Interviewer: Our target is a DUF1963 domain-containing protein from Moraxella, possibly just one domain of it: MTKKYLSFNKETPTQESILIGRKLQTGVYNVGGKELTLIFSIPVRSIKPLLVSLGFENIDNNLQKNISVYSFYDKKDYFLDFITYHGTDEEFLELVEKKNTQVLIDTDALAYNEDTFVISFNEQQCNSFFGDKPNFLQNENYEQLVNYNFLCQISANDLPDELQDLFYLNDAVGYIFLKNNLDSGIFFVQTT

The starting design is a 63-residue minibinder: MPTPEEVARAFEDRIRAAAAGQLTSRETIDLKQEINRYAFHAGYEPGDQKRLKAYIKEKYGLN

Where do they meet?

Designer: Mostly on target loops. The binder's second helix runs past the target's Lys76 to Asp81, His86, Glu91 and terminal Thr192, while its third helix faces Tyr168 to Asp171. Residues we mention up to 63 are the binder's, and higher numbers are the target's. Every structure and binding verdict here comes from computation, not experiment. Each candidate is built on, and compared with, the best design so far, the incumbent.

Interviewer: What happens with p.Gln33Pro?

Designer: It is predicted to bind worse. Gln33 only grazes the target's Asp81, Thr84 and His86, yet with proline no reliable binding arrangement emerges. Proline lacks a backbone amide hydrogen and probably disturbs the second helix.

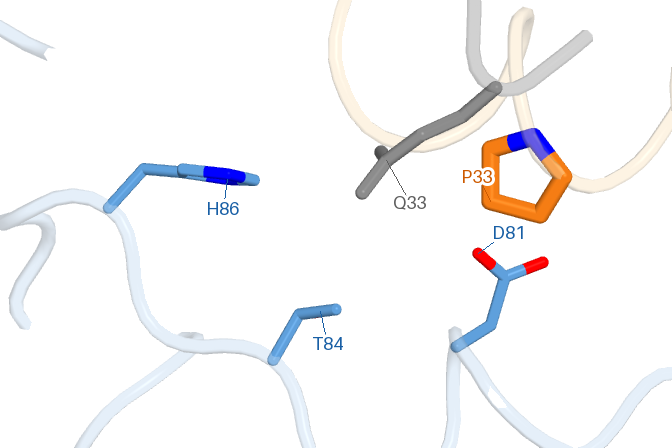
Close-up of p.Gln33Pro near Asp81, Thr84 and His86, with the old side chain gray, the new one orange and target residues blue. In every panel, a dashed line is a polar contact in that particular model; some don't hold up in repeat predictions, and the text doesn't count them.

Interviewer: And p.Ile29Leu/p.Phe40His?

Designer: A large predicted gain, making this the incumbent. Leu29 lies against the target's His86 and Gln138, as isoleucine does. Phe40 simply rests on Lys76, Asp77 and Tyr78, whereas His40 hydrogen-bonds to Tyr168 and the backbone of Lys76 and Tyr78. A polar ring plausibly suits that exposed loop backbone, though this pair cannot separate the credit. Binder Lys53 meanwhile loses its hydrogen bonds to Thr192.

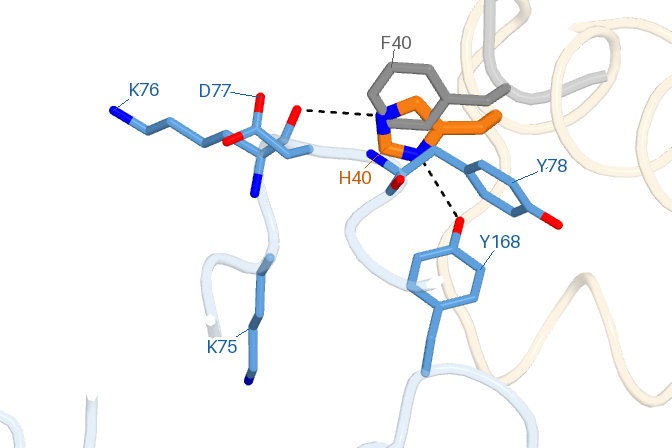
p.Phe40His beside target residues Lys76, Asp77, Tyr78 and Tyr168.

Interviewer: How about p.Leu29Phe/p.His40Tyr?

Designer: That is expected to reduce affinity sharply. Phe29 keeps the same neighbours. Tyr40 retains the hydrogen bond to the Lys76 backbone but loses those to Tyr168 and the Tyr78 backbone, perhaps because its longer ring places the polar group differently. Binder Arg26 gains a bond to the His86 backbone, evidently without compensating.

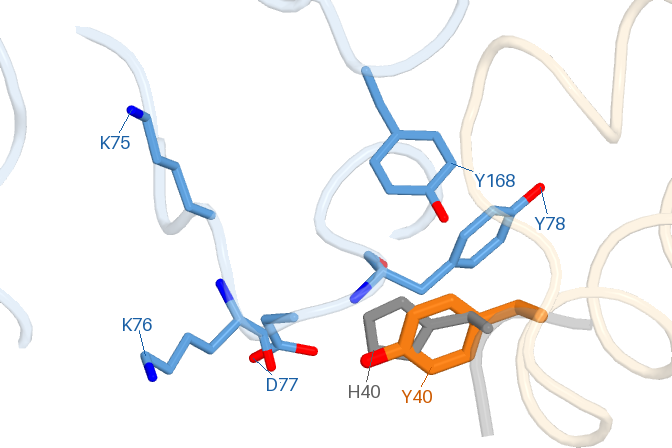
p.His40Tyr with the target's Lys76, Asp77, Tyr78 and Tyr168.

Interviewer: What does p.Arg26Gly do?

Designer: It brings a large predicted loss. Arg26 forms a salt bridge with the target's Glu91, while glycine makes no lasting contact. The binder shifts, picking up contacts with Glu140, Glu91 and Asp81 as its Gln49 leaves Tyr168. The charge pair may anchor this end, and glycine may also loosen the helix.

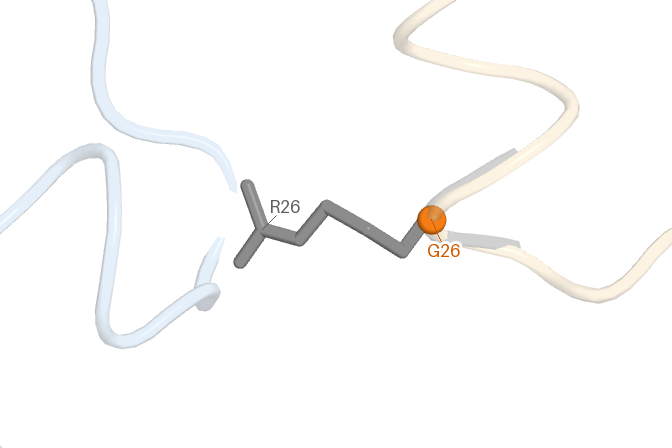
p.Arg26Gly with the old binder overlaid on the new pose, and no target residue near enough to draw.

Interviewer: Where does p.Gln33Trp land?

Designer: It is predicted to be strongly deleterious. In the incumbent, Gln33 hydrogen-bonds to the target's Tyr78 and Thr191. With tryptophan, the complex cannot be modelled with confidence. I infer that a bulky ring fits poorly where a slender amide sits.

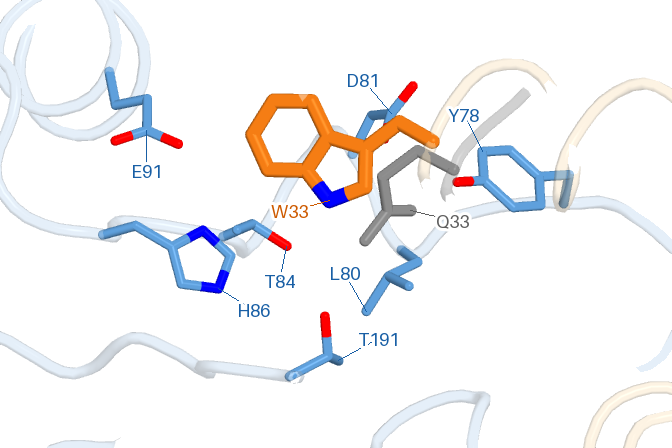
p.Gln33Trp among target residues including Tyr78, Asp81, His86 and Thr191.

Interviewer: Take p.Pro46Gln/p.Lys53Arg.

Designer: That candidate is predicted to bind much worse. Pro46 nestles against the target's Asp165 and Tyr168, whereas Gln46 hydrogen-bonds to the backbone of Gln164 and Tyr168. Arg53 keeps lysine's salt bridge to Asp171 but not its close packing. Elsewhere, binder Asn36 loses touch with Tyr78, and Gln49 with Tyr168. The new bonds apparently don't repay the lost packing.

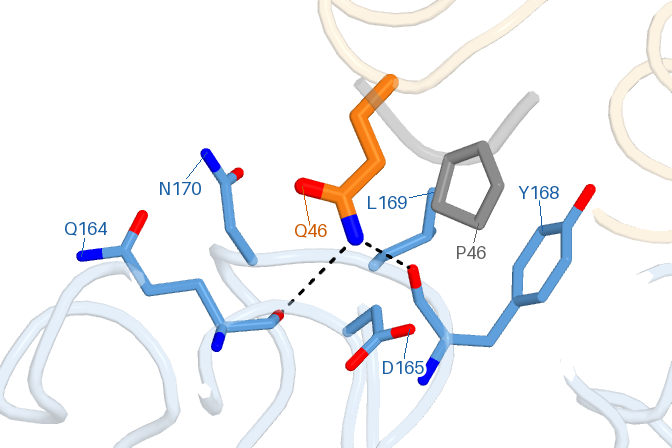
p.Pro46Gln beside the target's Gln164, Asp165, Tyr168 and Asn170.

Interviewer: What about p.Gln33Tyr/p.Lys53Asn?

Designer: A heavy predicted loss, with no trustworthy pose. The pair removes both the Gln33 amide that bonds to the target's Tyr78 and Thr191 and the Lys53 charge that meets Asp171. Another large ring at 33 echoes the tryptophan result, but either replacement could be responsible.

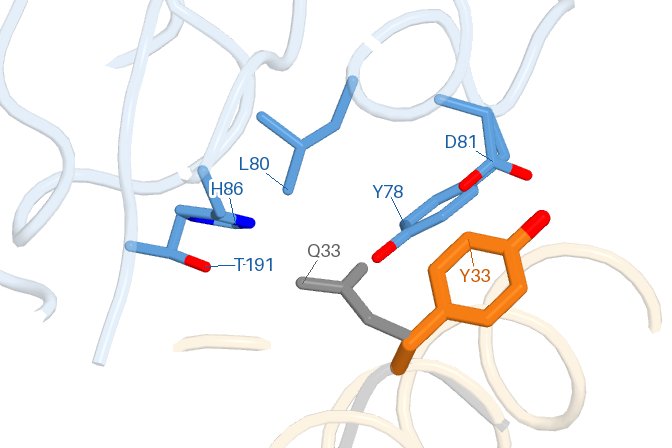
p.Gln33Tyr laid onto the earlier design's pose, near target residues Tyr78, Asp81, His86 and Thr191.

Interviewer: And p.Asn36Glu/p.His40Phe?

Designer: This is expected to reduce affinity. Glu36 adds a hydrogen bond to the target's Tyr78, which Asn36 only leans against. Phe40 still covers Lys76 to Tyr78 but cannot make histidine's hydrogen bonds, and binder Gln49 slips off Tyr168. That supports a polar ring at 40, although an extra acid near this acidic loop could also contribute.

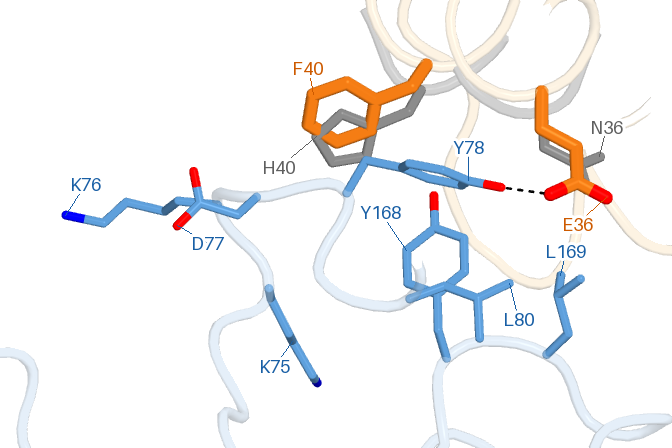
p.Asn36Glu/p.His40Phe with target residues Lys76, Asp77, Tyr78 and Tyr168.

Interviewer: How does p.Gln49Met fare?

Designer: It is predicted to be beneficial and becomes the incumbent. Both side chains lie against the target's Tyr168 and Leu169. Methionine has similar reach but is nonpolar, so it probably suits that aromatic and aliphatic surface better than an amide that must shed water.

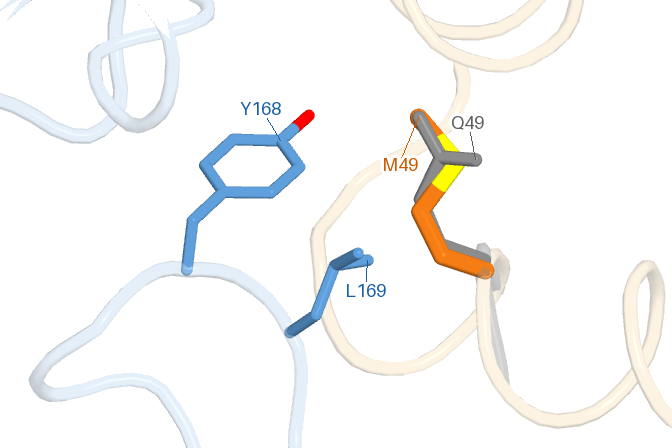
p.Gln49Met next to the target's Tyr168 and Leu169.

Interviewer: What comes of p.Lys32Tyr/p.Lys50Leu?

Designer: Predicted binding is far worse, and the binder finds no convincing placement. Lys32 lies along the target's Thr192 and hydrogen-bonds to its backbone, while Lys50 touches Asn170. Removing both positive charges may be costly against an acidic surface, but their effects cannot be separated.

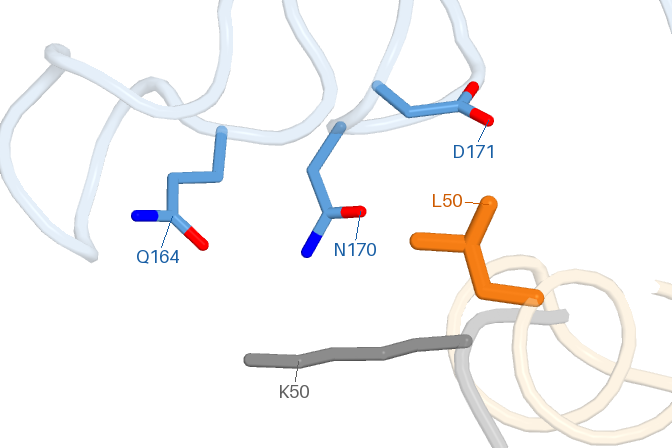
p.Lys50Leu near target residues Gln164, Asn170 and Asp171.

Interviewer: Consider p.Arg37Glu/p.Pro46Ala.

Designer: The pair is predicted to be highly deleterious, leaving no dependable model of the complex. Arg37 rests on the target's Tyr78 and pairs with Asp81, which glutamate would likely repel. Alanine also offers Asp165 and Tyr168 less surface than the ring of Pro46.

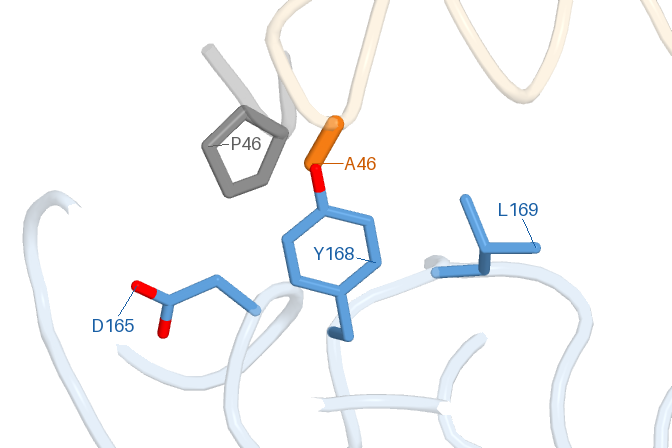
p.Pro46Ala with the target's Asp165, Tyr168 and Leu169.

Interviewer: And p.Arg26Gln/p.Met49Glu?

Designer: A large predicted loss, and the binding geometry becomes uncertain. In this incumbent, Arg26 forms salt bridges with the target's Glu91 and Glu140, which neutral glutamine cannot do. Glu49 would put a charge where methionine meets Tyr168 and Leu169. Both could plausibly hurt.

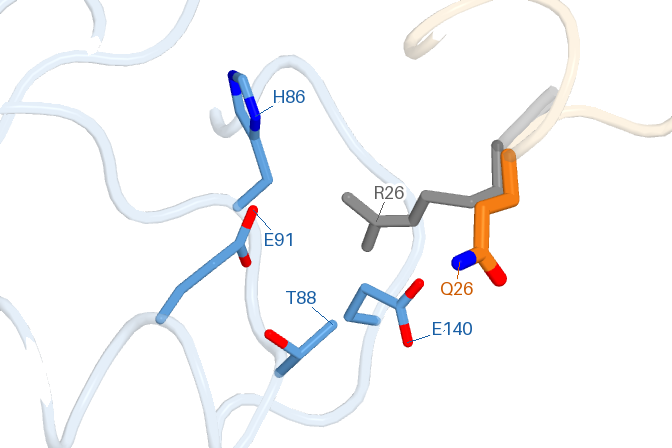
p.Arg26Gln laid onto the earlier design's pose, near the target's His86, Thr88, Glu91 and Glu140.

Interviewer: What is the verdict on p.Leu29Val/p.Arg37Tyr?

Designer: It is expected to reduce affinity greatly, with no credible docked structure. Leu29 here reaches the target's His86, Thr191 and Thr192, and valine may be too short for that. Tyrosine at 37 gives up the salt bridge to Asp81.

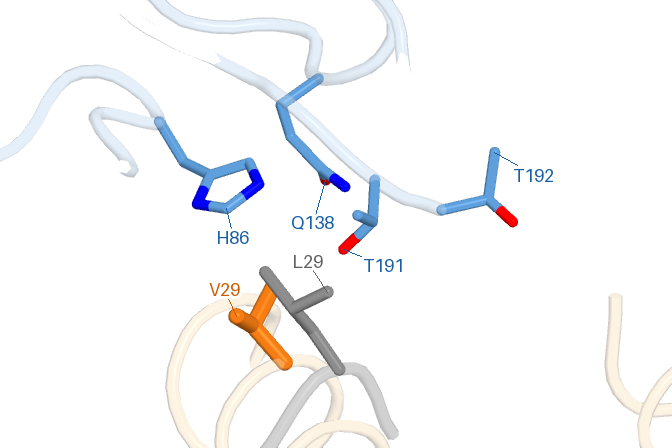
p.Leu29Val among target residues His86, Gln138, Thr191 and Thr192.

Interviewer: How about p.Gln33Met/p.Arg37Asn?

Designer: This candidate is predicted to bind worse, and it adopts a different pose. Gln33 makes only glancing contacts in the incumbent, whereas Met33 settles against the target's Phe72, Asp77 and Phe82. Asn37 hydrogen-bonds to Asp77 in place of arginine's contacts with Tyr78 and Asp81. Losing that charge pair may free the helix to move.

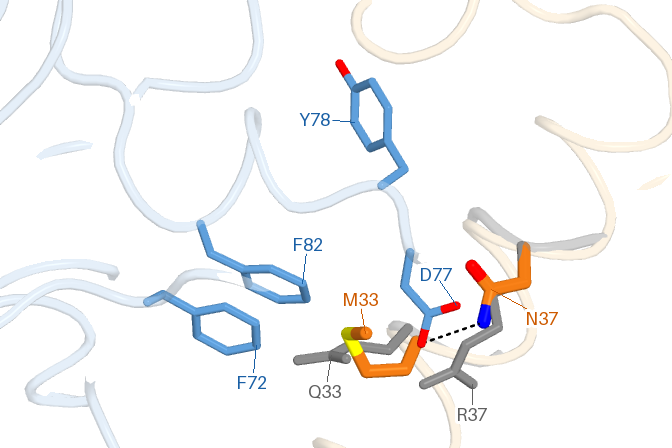
p.Gln33Met/p.Arg37Asn with the old binder overlaid on the new pose, beside target residues Phe72, Asp77, Tyr78 and Phe82.

Interviewer: What of p.His41Tyr/p.Lys53His?

Designer: It is expected to enhance affinity, so it takes over as incumbent. His41 has no persistent partner, but Tyr41 lies against the target's Tyr78 and hydrogen-bonds to its backbone. Binder Gln33 now bonds to and touches Tyr78 too. His53 trades the Asp171 salt bridge for contact with Leu169. That bridge therefore looks dispensable here, though neither replacement is tested alone.

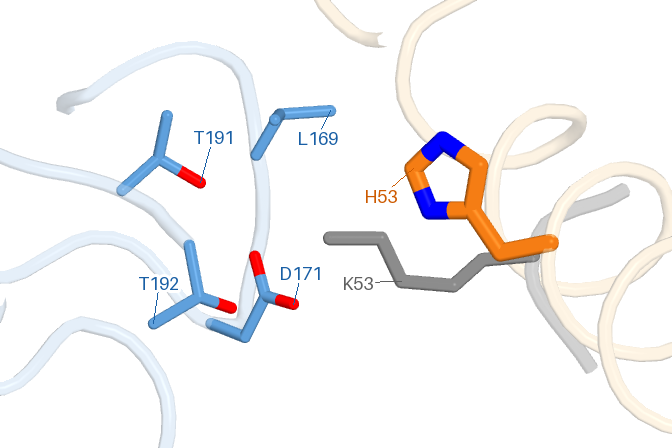
p.Lys53His near the target's Leu169, Asp171, Thr191 and Thr192.

Interviewer: And p.Leu29Phe/p.Tyr41Phe?

Designer: Here the predicted loss is large. Phe29 keeps the target's His86 and Thr191 but loses leucine's contacts with Gln138 and Thr192. Phe41, lacking the hydroxyl, merely brushes Lys76 and Tyr78. Binder Lys32 also lets go of Thr192, and His40 loses its bond to the Tyr78 backbone, so the disruption seems to spread along the helix.

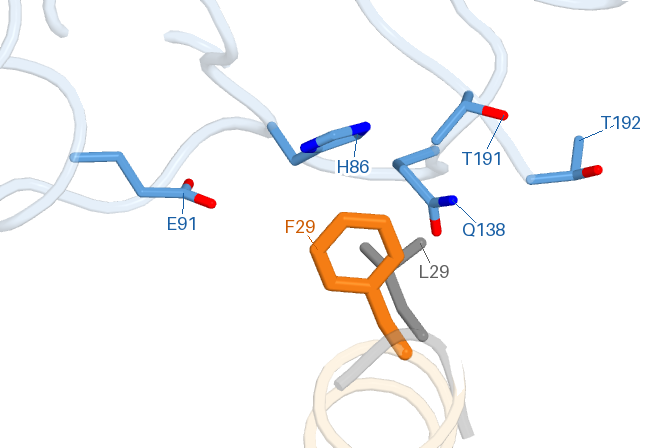
p.Leu29Phe with target residues His86, Gln138, Thr191 and Thr192.

Interviewer: What does p.Tyr41Asn/p.Met49Gln give?

Designer: It is predicted to bind far worse. Asn41 is apparently too short to hold the target's Tyr78. Gln49 keeps methionine's neighbours and even hydrogen-bonds to Tyr168, but it reverses an earlier predicted gain. Binder Gln33 and Asn36 each lose some hold on Tyr78, and His40 loses its packing against Tyr168.

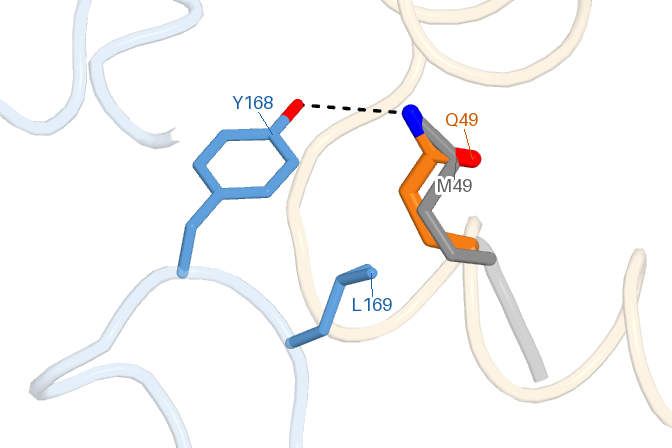
p.Met49Gln beside the target's Tyr168 and Leu169.

Interviewer: And p.Arg26Gln/p.Lys50Arg?

Designer: That is predicted to be strongly deleterious. Gln26 hydrogen-bonds to the target's Thr88 instead of pairing with Glu91, and binder Leu29 loses Thr192. Arg50, like lysine, only skims the area around Asn170. The missing charge at 26 is the likelier cause, consistent with the glycine result.

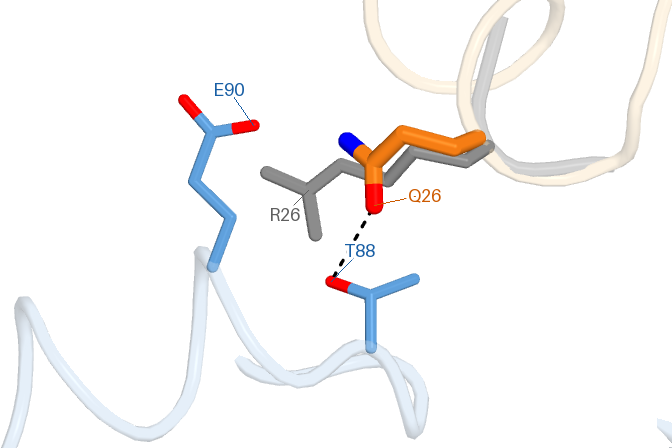
p.Arg26Gln with the old binder overlaid on the new pose, near target residues Thr88 and Glu90.

Interviewer: Which design is best overall?

Designer: The one carrying p.Ile29Leu/p.Phe40His/p.His41Tyr/p.Gln49Met/p.Lys53His. It is predicted to bind far better than the start, with a confidently modelled interface.

Its sequence is: MPTPEEVARAFEDRIRAAAAGQLTSRETLDLKQEINRYAHYAGYEPGDMKRLHAYIKEKYGLN

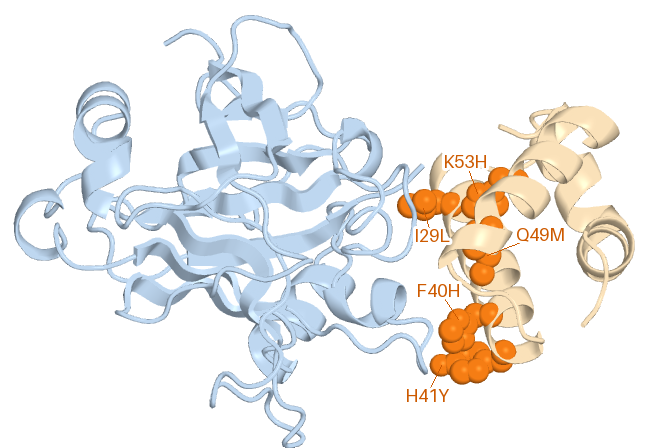
The whole final complex, with the target pale blue, the binder pale orange and side chains that differ from the start as orange spheres.

Interviewer: So what does this target want from a binder?

Designer: The predictions favor surrounding the target's Tyr78 with side chains that both pack and hydrogen-bond: Gln33, Asn36, His40 and Tyr41, the latter two reaching the loop's backbone. They favor arginines at binder positions 26 and 37, facing Glu91 and Asp81, and Lys32 at Thr192. Position 29 appears to suit a medium aliphatic residue such as leucine, against His86 and the target's terminus. On the third helix, Pro46, nonpolar Met49 and His53 cover the Tyr168 and Leu169 patch.

The predictions argue against proline or large rings at 33, removing either arginine, phenylalanine at 29, 40 or 41, tyrosine at 40, and glutamine or glutamate at 49. Many of those preferences come from paired replacements, so they remain inferences. Finally, a new hydrogen bond is not enough for a predicted gain when existing packing or charge pairs are lost along with it.